# Antibody variants against a bacterial large polyvalent protein associated domain

This site asks an antibody to cover aromatic and aliphatic side chains while accommodating the acidic groups, histidine and lysine around them. Burying nonpolar surface is generally favorable, but polar groups that lose their water need new partners. The target is a bacterial large polyvalent protein associated domain-containing protein, possibly a single domain of it.

Target sequence: MLKLEIKMDEKKIAADQKYQVESIYQAVEQAFSRYGLNKAQQPDGTLCFTGNGNPKDYGAFGCIITSLREKVWFMEYVTKWVWYNSDDGENEEDFAVEDVLYHYTKRLSVA

Starting antibody Fv: VH: QITLKESGPTLVKPTQTLTLTCTVSGFSLNDANIHWIRQPPGKALEWLGVINFDGDTDYNAAFMSRLTITKDNSKNQVVLTMNNMDPVDTATYYCARSAFVRGALVYWGQGTLVTVSS VL: DIQMTQSPSSLSASVGDRVTITCKASQDVDYDLAWYQQKPGKAPKLLIYDTDTRHTGVPDRFSGSGYGTDFTFTISSLQPEDIATYFCQQNESLPWTFGQGTKLEIK

Predicted structure:
């Protein structure tokens, strides 16, 4: 299963007053809208995007990650950015889970 | 479980073409980038090239004139072809899978020693 | 191409010793630096990636640090099973390049 989790710092967005929290999440969701990925939101506000078994899903997630990496508003406010490539809870010694935020910034994604 | 295994000839004569096959299991080649790396006896590892999930390739410039990497997703196979082999190309050849965003080579095949001699 | 230079080329230490290996890149590689262990006749095994992150199942005695061009790999308390050759590898730019290796032996 291919999955990408994203959470934004809603308190910092509100405090900085450069953007509306709703507009930030709309921009994140719009980055995924062309690829037909499944979208869900967890109770804590985390957005989850999952693949549909489409052969193009892997490349789509790669393009989205590269695109978001270049957005100043995204990199300034993202607090959770985690990639999954395996069944949930299945992790034997592979790179089934990658903290994308840590990779680019050395800041750990929040739980 | 994720596995990669190299297969092909262990002895090749100078000027001949080497063909090695990497057979993968436990994942789809649509969801992976597969690299070829070699190690001459007693020497450092050398990165040869990669075939990406979408079939695009990148080659080390030192080898690109004689190197081709192809794949067949339905057969779970990645194929290395190297023309005009020379005794200096004697090495253990590995296929390996990299992580999605990080460039680390996480899953390696066991390797196959290819000897190039008359 | 980015050249990776390791020091020392070989090292002899006692069980329980702290072992340090350095790796220098000819160009800035940011945090894109991995460390591998290779035992004779075996494929390399990933230990550390992104400079300082241990791969799953790697013991806590292995650690990494650095940034840019200067990187350090440390074994905090050498164990008998740590006899191997250790390599750094940059993955900032293609072609990916490896250090010449450091052969570690137990006294």
């Amino acid at each position: 299963m291919l999955k990408l989790e994203i959470k934004m710092d809603e308190k910092k967005i509100a405090a900085d007053q450069k953007y509306q929290v709703e507009s930030i999440y709309q921009a994140v969701e719009q980055a995924f809208s062309r690829y037909g990925l499944n979208k869900a939101q967890q109770p804590d506000g985390t957005l989850c995007f999952t693949g549909n078994g489409n052969p193009k899903d892997y490349g789509a997630f790669g393009c989205i990650i590269t695109s978001l990496r270049e957005k100043v508003w995204f990199m300034e406010y993202v607090t959770k950015w985690v990639w999954y490539n395996s069944d949930d809870g299945e992790n034997e010694e592979d790179f089934a889970v990658e903290d994308v935020l840590y990779h680019y910034t050395k800041r750990l994604s929040v739980a | 479980q994720i596995t990669l295994k190299e297969s092909g000839p262990t002895l090749v004569k100078p000027t001949q073409t080497l063909t090695l096959t990497c057979t993968v299991s436990g994942f789809s080649l649509n969801d992976a980038n597969i690299h070829w790396i070699r190690q001459p006896p007693g020497k450092a590892l050398e990165w040869l090239g990669v075939i990406n999930f979408d079939g695009d390739t990148d080659y080390n410039a030192a080898f690109m004139s004689r190197l081709t990497i192809t794949k067949d997703n339905s057969k779970n196979q990645v194929v290395l072809t190297m023309n005009n082999m020379d005794p200096v190309d004697t090495a253990t050849y590995y296929c390996a899978r990299s992580a999605f965003v990080r460039g680390a080579l996480v899953y390696w095949g066991q390797g196959t020693l290819v000897t190039v001699s008359s | 191409d980015i050249q990776m230079t390791q020091s020392p080329s070989s090292l002899s230490a006692s069980v329980g010793d702290r072992v340090t290996i350095t790796c220098k890149a000819s160009q800035d590689v940011d945090y894109d630096l991995a460390w591998y262990q290779q035992k004779p006749g075996k494929a390399p095994k990933l230990l550390i990636y992104d400079t300082d992150t241990r791969h799953t199942g790697v013991p806590d005695r292995f650690s990494g640090s650095g940034y840019g061009t200067d990187f350090t790999f440390t074994i905090s308390s050498l164990q008998p099973e740590d006899i191997a050759t250790y390599f750094c590898q940059q993955n900032e730019s293609l072609p990916w390049t490896f250090g010449q290796g450091t052969k570690l032996e137990i006294k």

Every structure and binding outcome here is computed rather than measured. Numbering is sequential along each chain and follows no antibody scheme. Each candidate is compared with the parent sequence, the best design so far, and its changes carry forward only where stated.

## The heavy-chain loops at target Tyr58 and Glu98

Isoleucine in place of heavy-chain Asp31, with leucine in place of Ala32, both in CDR-H1, is predicted to impair binding. The aspartate lies against target Tyr58, which the alanine only grazes. The candidate cannot be placed reliably, and neither change can be singled out.

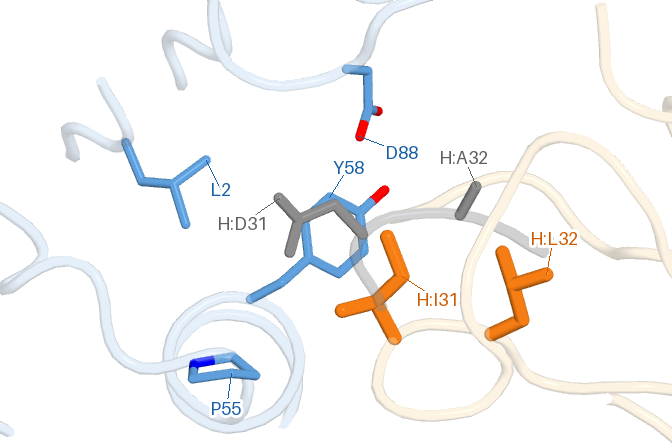
Heavy-chain Ile31 and Leu32 (orange) replace Asp31 and Ala32 (gray), with target Pro55, Tyr58 and Asp88 in blue. Each close-up shows one of several predicted models, with close polar atoms joined by dashes; the discussion ignores those that don't recur across predictions.

Isoleucine in place of heavy-chain Val101 (CDR-H3) and serine in place of light-chain Thr53 (CDR-L2) are predicted to be tolerated. The larger isoleucine keeps valine's packing and adds target Val100, but loses a backbone hydrogen bond to target His103, perhaps an even trade. Either light-chain residue merely brushes target Tyr102.

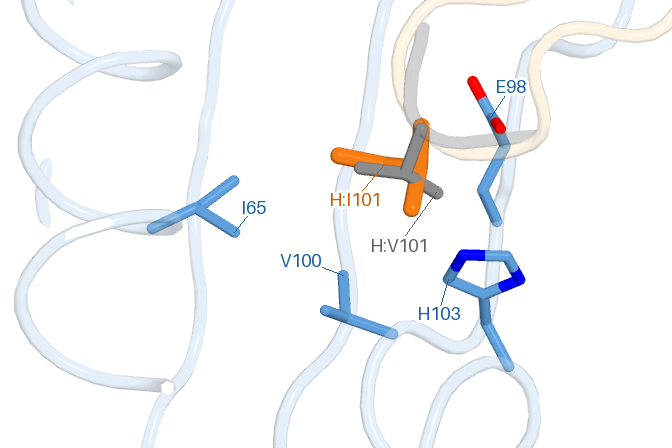
Isoleucine replaces heavy-chain Val101 beside target Ile65, Glu98, Val100 and His103.

Asparagine in place of heavy-chain Asp31 leaves the ranking about level. The neutral amide still rests on target Tyr58 and adds a hydrogen bond to target Asp87, without evident benefit.

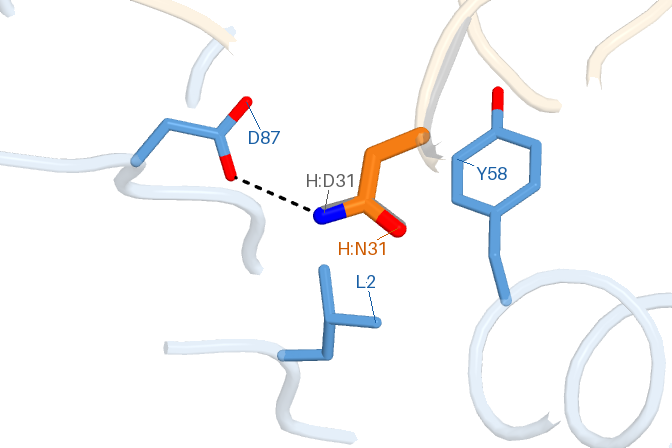
Asparagine replaces heavy-chain Asp31 near target Tyr58 and Asp87.

Tyrosine in place of heavy-chain Arg102, in CDR-H3, is predicted to boost binding and enters the parent sequence. Both residues lie against target Glu98 and His103 and bond to Glu98 through their backbone. Arginine's salt bridge to Glu98 and its contacts with target Phe95 and Val97 disappear, as does packing elsewhere on target Ile65 and Phe95. These losses do not explain the gain, though confining a flexible, charged side chain may cost more than its contacts repay.

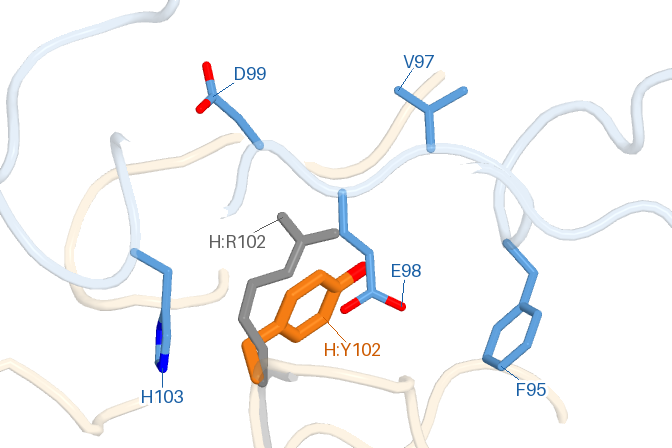
Tyrosine replaces heavy-chain Arg102 beside target Phe95, Val97, Glu98 and His103.

On this new parent sequence, asparagine in place of heavy-chain Asp31 is again predicted to be neutral. It keeps the contact with target Tyr58 and removes a negative charge near target Asp87, suggesting that any repulsion there is mild.

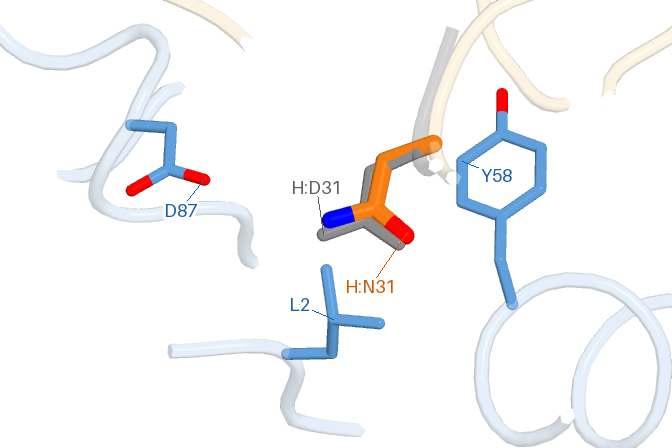
Heavy-chain Asn31 replaces aspartate near target Leu2, Tyr58 and Asp87.

With proline in place of heavy-chain Phe100, in CDR-H3, the modelled interface deteriorates sharply. Phenylalanine nests among target Tyr58, Phe61, Gly62, Ile65 and Trp83, and its backbone hydrogen-bonds to target Glu98. Proline cannot fill that space, restricts the backbone and lacks an amide hydrogen, any of which could explain why no dependable pose emerges.

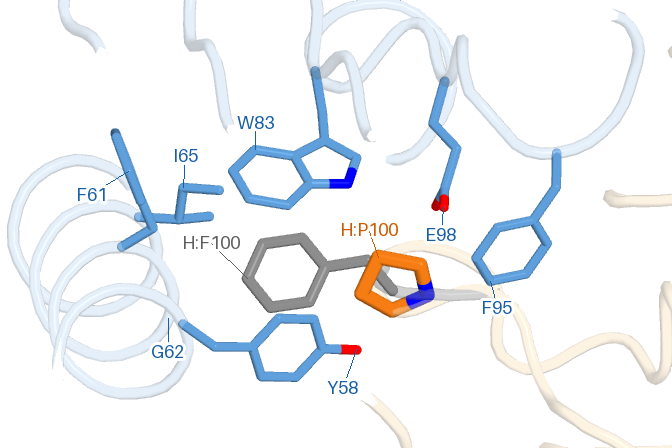
Proline in place of heavy-chain Phe100 is laid onto the parent's pose, among target Tyr58, Phe61, Ile65, Trp83 and Glu98.

## CDR-H1 and the flanks of CDR-H3

Asparagine in place of heavy-chain Ser28, in CDR-H1, leaves predicted binding essentially unchanged. Neither residue makes lasting contact with the target.

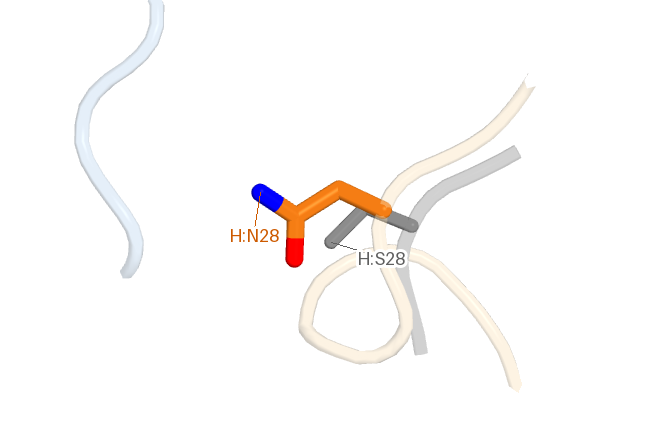
Asparagine replaces heavy-chain Ser28, with no target residue close enough to draw.

A candidate with leucine in place of heavy-chain Asp31 and tryptophan in place of heavy-chain Arg97 ranks far lower. In the parent sequence, the aspartate meets target Tyr58, while the arginine, at the base of CDR-H3, just reaches target Asn85. No reliable pose results. A bulky indole might distort the loop, but its effect cannot be separated from leucine's.

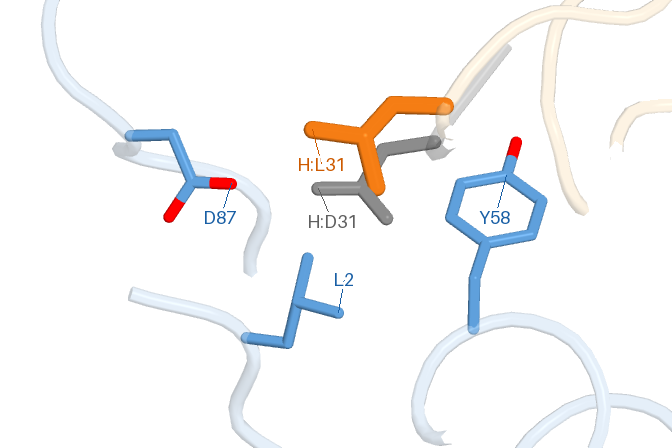
Leucine replaces heavy-chain Asp31 near target Tyr58 and Asp87.

Glutamine in place of both heavy-chain Asn30 (CDR-H1) and Tyr102 is predicted to be tolerated. Position 30 loosens its contact with target Pro55. Position 102 keeps its backbone bond to target Glu98 and its packing on Glu98 and His103, so an aromatic ring appears dispensable there.

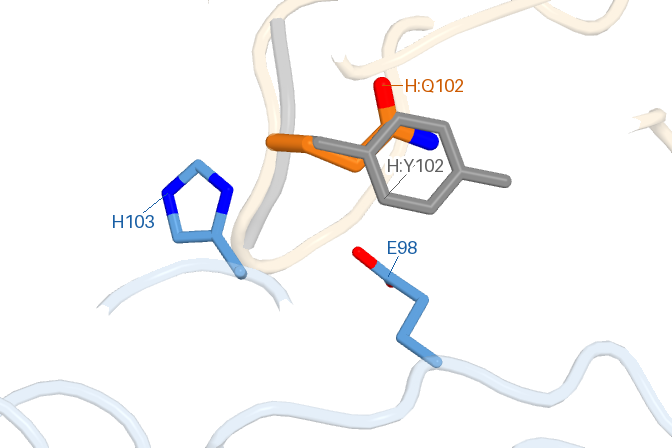
Glutamine replaces heavy-chain Tyr102 beside target Glu98 and His103.

## CDR-H3 and the light-chain edge

Threonine in place of heavy-chain Tyr102, with serine in place of light-chain Asp52 (CDR-L2), ranks about the same. Threonine keeps the backbone bond to target Glu98 and adds a side-chain hydrogen bond, while packing appears elsewhere on target Phe95 and Trp83. Serine gives up aspartate's hydrogen bond to target Tyr102 and salt bridge to target Lys106. The gains and losses may cancel.

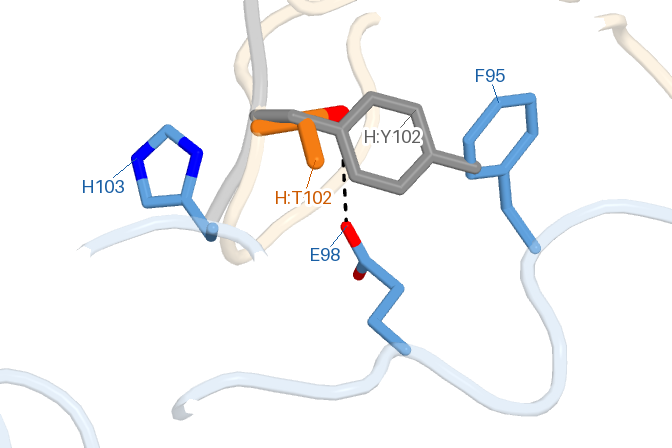
Threonine replaces heavy-chain Tyr102 near target Phe95, Glu98 and His103.

Arginine in place of heavy-chain Ala99 and isoleucine in place of heavy-chain Tyr107, both in CDR-H3, are together predicted to diminish binding. Where alanine hardly reaches the target, arginine forms salt bridges with target Asp94 and Glu98, and the light chain also gains polar contacts. Isoleucine loses only tyrosine's glancing contact with target Asp94 and Phe95. The contacts do not account for the decline, although stripping water from charged groups could contribute.

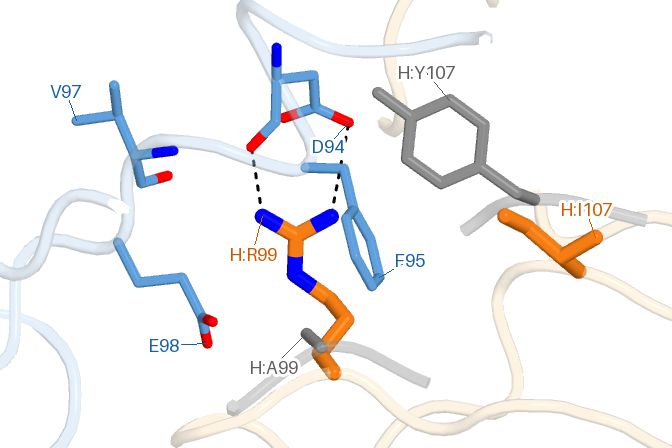
Heavy-chain Arg99 and Ile107 replace alanine and tyrosine near target Asp94, Phe95, Val97 and Glu98.

Leucine in place of light-chain Asp52 is predicted to be damaging. It can reproduce neither the hydrogen bond to target Tyr102 nor the salt bridge to target Lys106, and the pose becomes uncertain. Since serine is tolerated in a paired candidate, this position may need something small and polar more than it needs a charge.

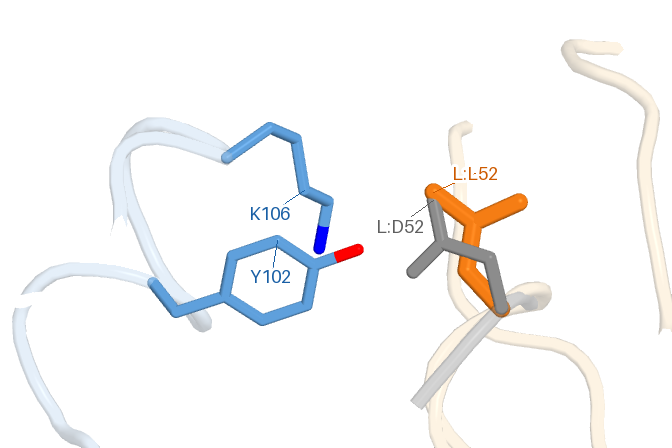
Leucine replaces light-chain Asp52 beside target Tyr102 and Lys106.

With arginine in place of heavy-chain Ser98 and leucine in place of heavy-chain Val106, the modelled interface deteriorates severely. Neither original residue steadily touches the target, yet the candidate has no trustworthy placement. Larger side chains on these flanks may disturb the shape of CDR-H3.

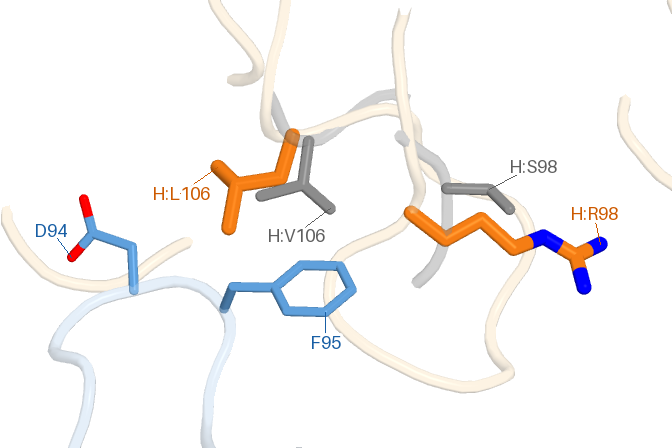
Heavy-chain Arg98 and Leu106, replacing serine and valine, are laid onto the parent's pose near target Asp94 and Phe95.

Tyrosine in place of both light-chain Asp50 and His55, in CDR-L2, ranks lower. At position 50, aspartate's hydrogen bond to target His103 gives way to one with that residue's backbone, and the ring lies against target Tyr102, His103 and Lys106. Position 55 has no stable contact either way. The added packing may be a poor substitute for the carboxylate, but the pair leaves the cause open.

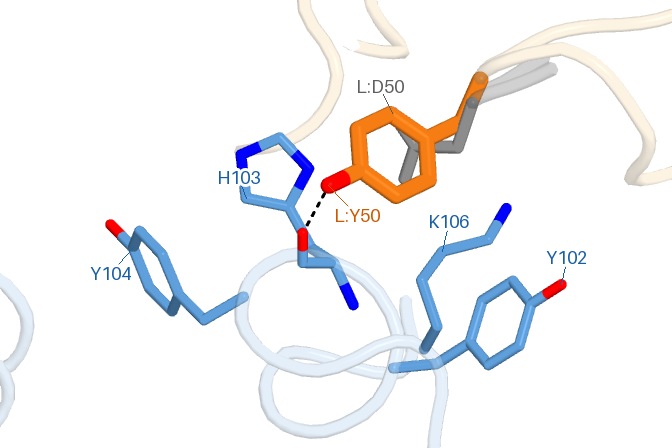
Tyrosine replaces light-chain Asp50 beside target Tyr102, His103 and Lys106.

## The rims at target Tyr58 and Tyr102

Histidine in place of heavy-chain Phe53 (CDR-H2), with serine in place of light-chain Thr53, is predicted to improve binding, and both carry forward. Histidine stays against target Tyr58 but loses target Gly59, while serine, like threonine, skims target Tyr102. A smaller, more polar ring may suit this rim, although the contacts show no clear gain and neither change is tested alone.

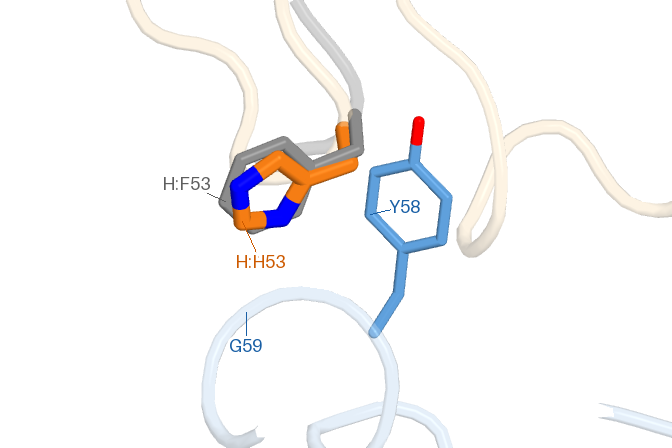
Histidine replaces heavy-chain Phe53 beside target Tyr58 and Gly59.

Phenylalanine in place of heavy-chain Asp31 and isoleucine in place of light-chain Asp52 are together predicted to impair binding. The ring extends the contact from target Tyr58 to Leu2, Asn54 and Pro55. Isoleucine rests on target Tyr102 without aspartate's hydrogen bond or salt bridge, and light-chain Asp50 loses its backbone bond to target Lys106. These polar losses may outweigh the new packing, consistent with the result for leucine at position 52.

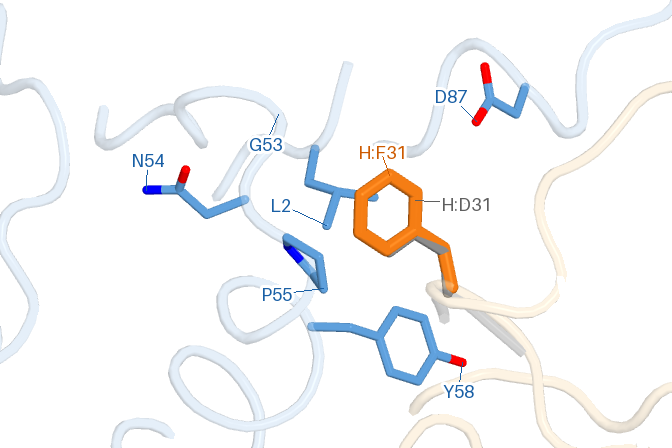
Phenylalanine replaces heavy-chain Asp31 among target Leu2, Asn54, Pro55 and Tyr58.

With leucine in place of heavy-chain Gly26 and asparagine in place of heavy-chain Asp31, both in CDR-H1, the modelled interface improves, and both changes are kept. Asparagine preserves the packing on target Tyr58 without a like charge near target Asp87, which position 26 only grazes before and after. Heavy-chain Tyr107 gains contact with target Asp88. Because asparagine alone is neutral in earlier parent sequences, the leucine or the combination may reposition the loop.

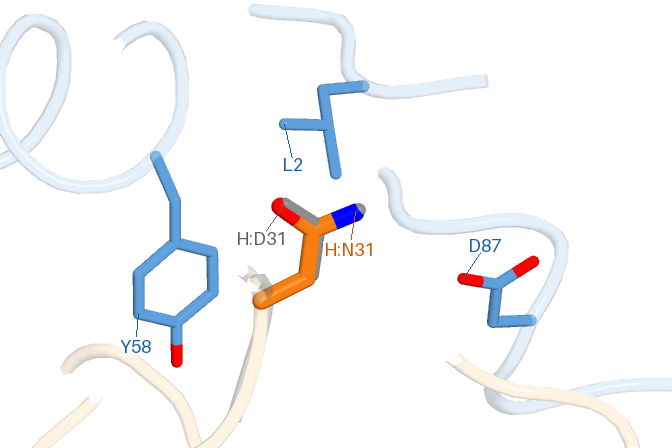
Asparagine stands in for heavy-chain Asp31 near target Leu2, Tyr58 and Asp87.

## The whole interface

This last candidate is the best overall and ranks far higher than the start, with a moderately confident predicted interface. It carries heavy-chain Leu26, Asn31, His53 and Tyr102, and light-chain Ser53.

Final sequence: VH: QITLKESGPTLVKPTQTLTLTCTVSLFSLNNANIHWIRQPPGKALEWLGVINHDGDTDYNAAFMSRLTITKDNSKNQVVLTMNNMDPVDTATYYCARSAFVYGALVYWGQGTLVTVSS VL: DIQMTQSPSSLSASVGDRVTITCKASQDVDYDLAWYQQKPGKAPKLLIYDTDSRHTGVPDRFSGSGYGTDFTFTISSLQPEDIATYFCQQNESLPWTFGQGTKLEIK

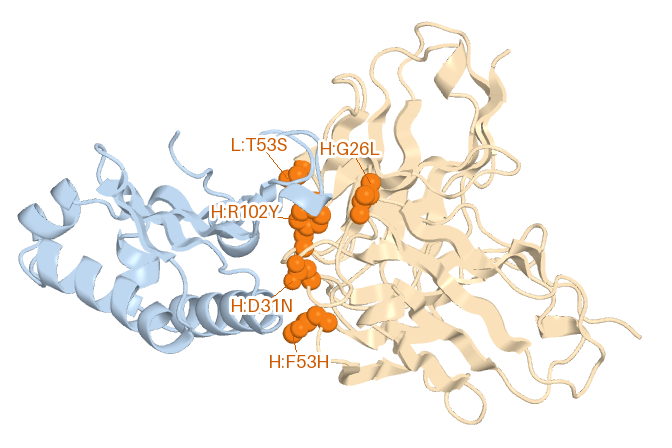
The final complex shows the target in pale blue and the antibody in pale orange, with side chains that differ from the start as orange spheres.

The predictions favor an interface built on CDR-H3. Heavy-chain Phe100 supplies an aromatic ring for the hydrophobic pocket, a branched aliphatic residue follows at 101, and both hydrogen-bond to target Glu98 through their backbones. At heavy-chain 102, an uncharged polar side chain appears preferable to arginine. Light-chain Asp50 and Asp52 provide short, polar partners for target Tyr102, His103 and Lys106. On the other side, heavy-chain Asn31 and His53 offer polar groups that rest against target Tyr58, while heavy-chain Arg97 pairs with target Asp88.

The predictions disfavor proline at heavy-chain 100 and hydrophobic residues at light-chain 52. On the evidence of paired changes only, they also discourage hydrophobic residues at heavy-chain 31, added bulk at heavy-chain 97 to 99 and 106, and tyrosines at light-chain 50 and 55. Extra salt bridges or broader packing are not in themselves a sign of better predicted binding at this site.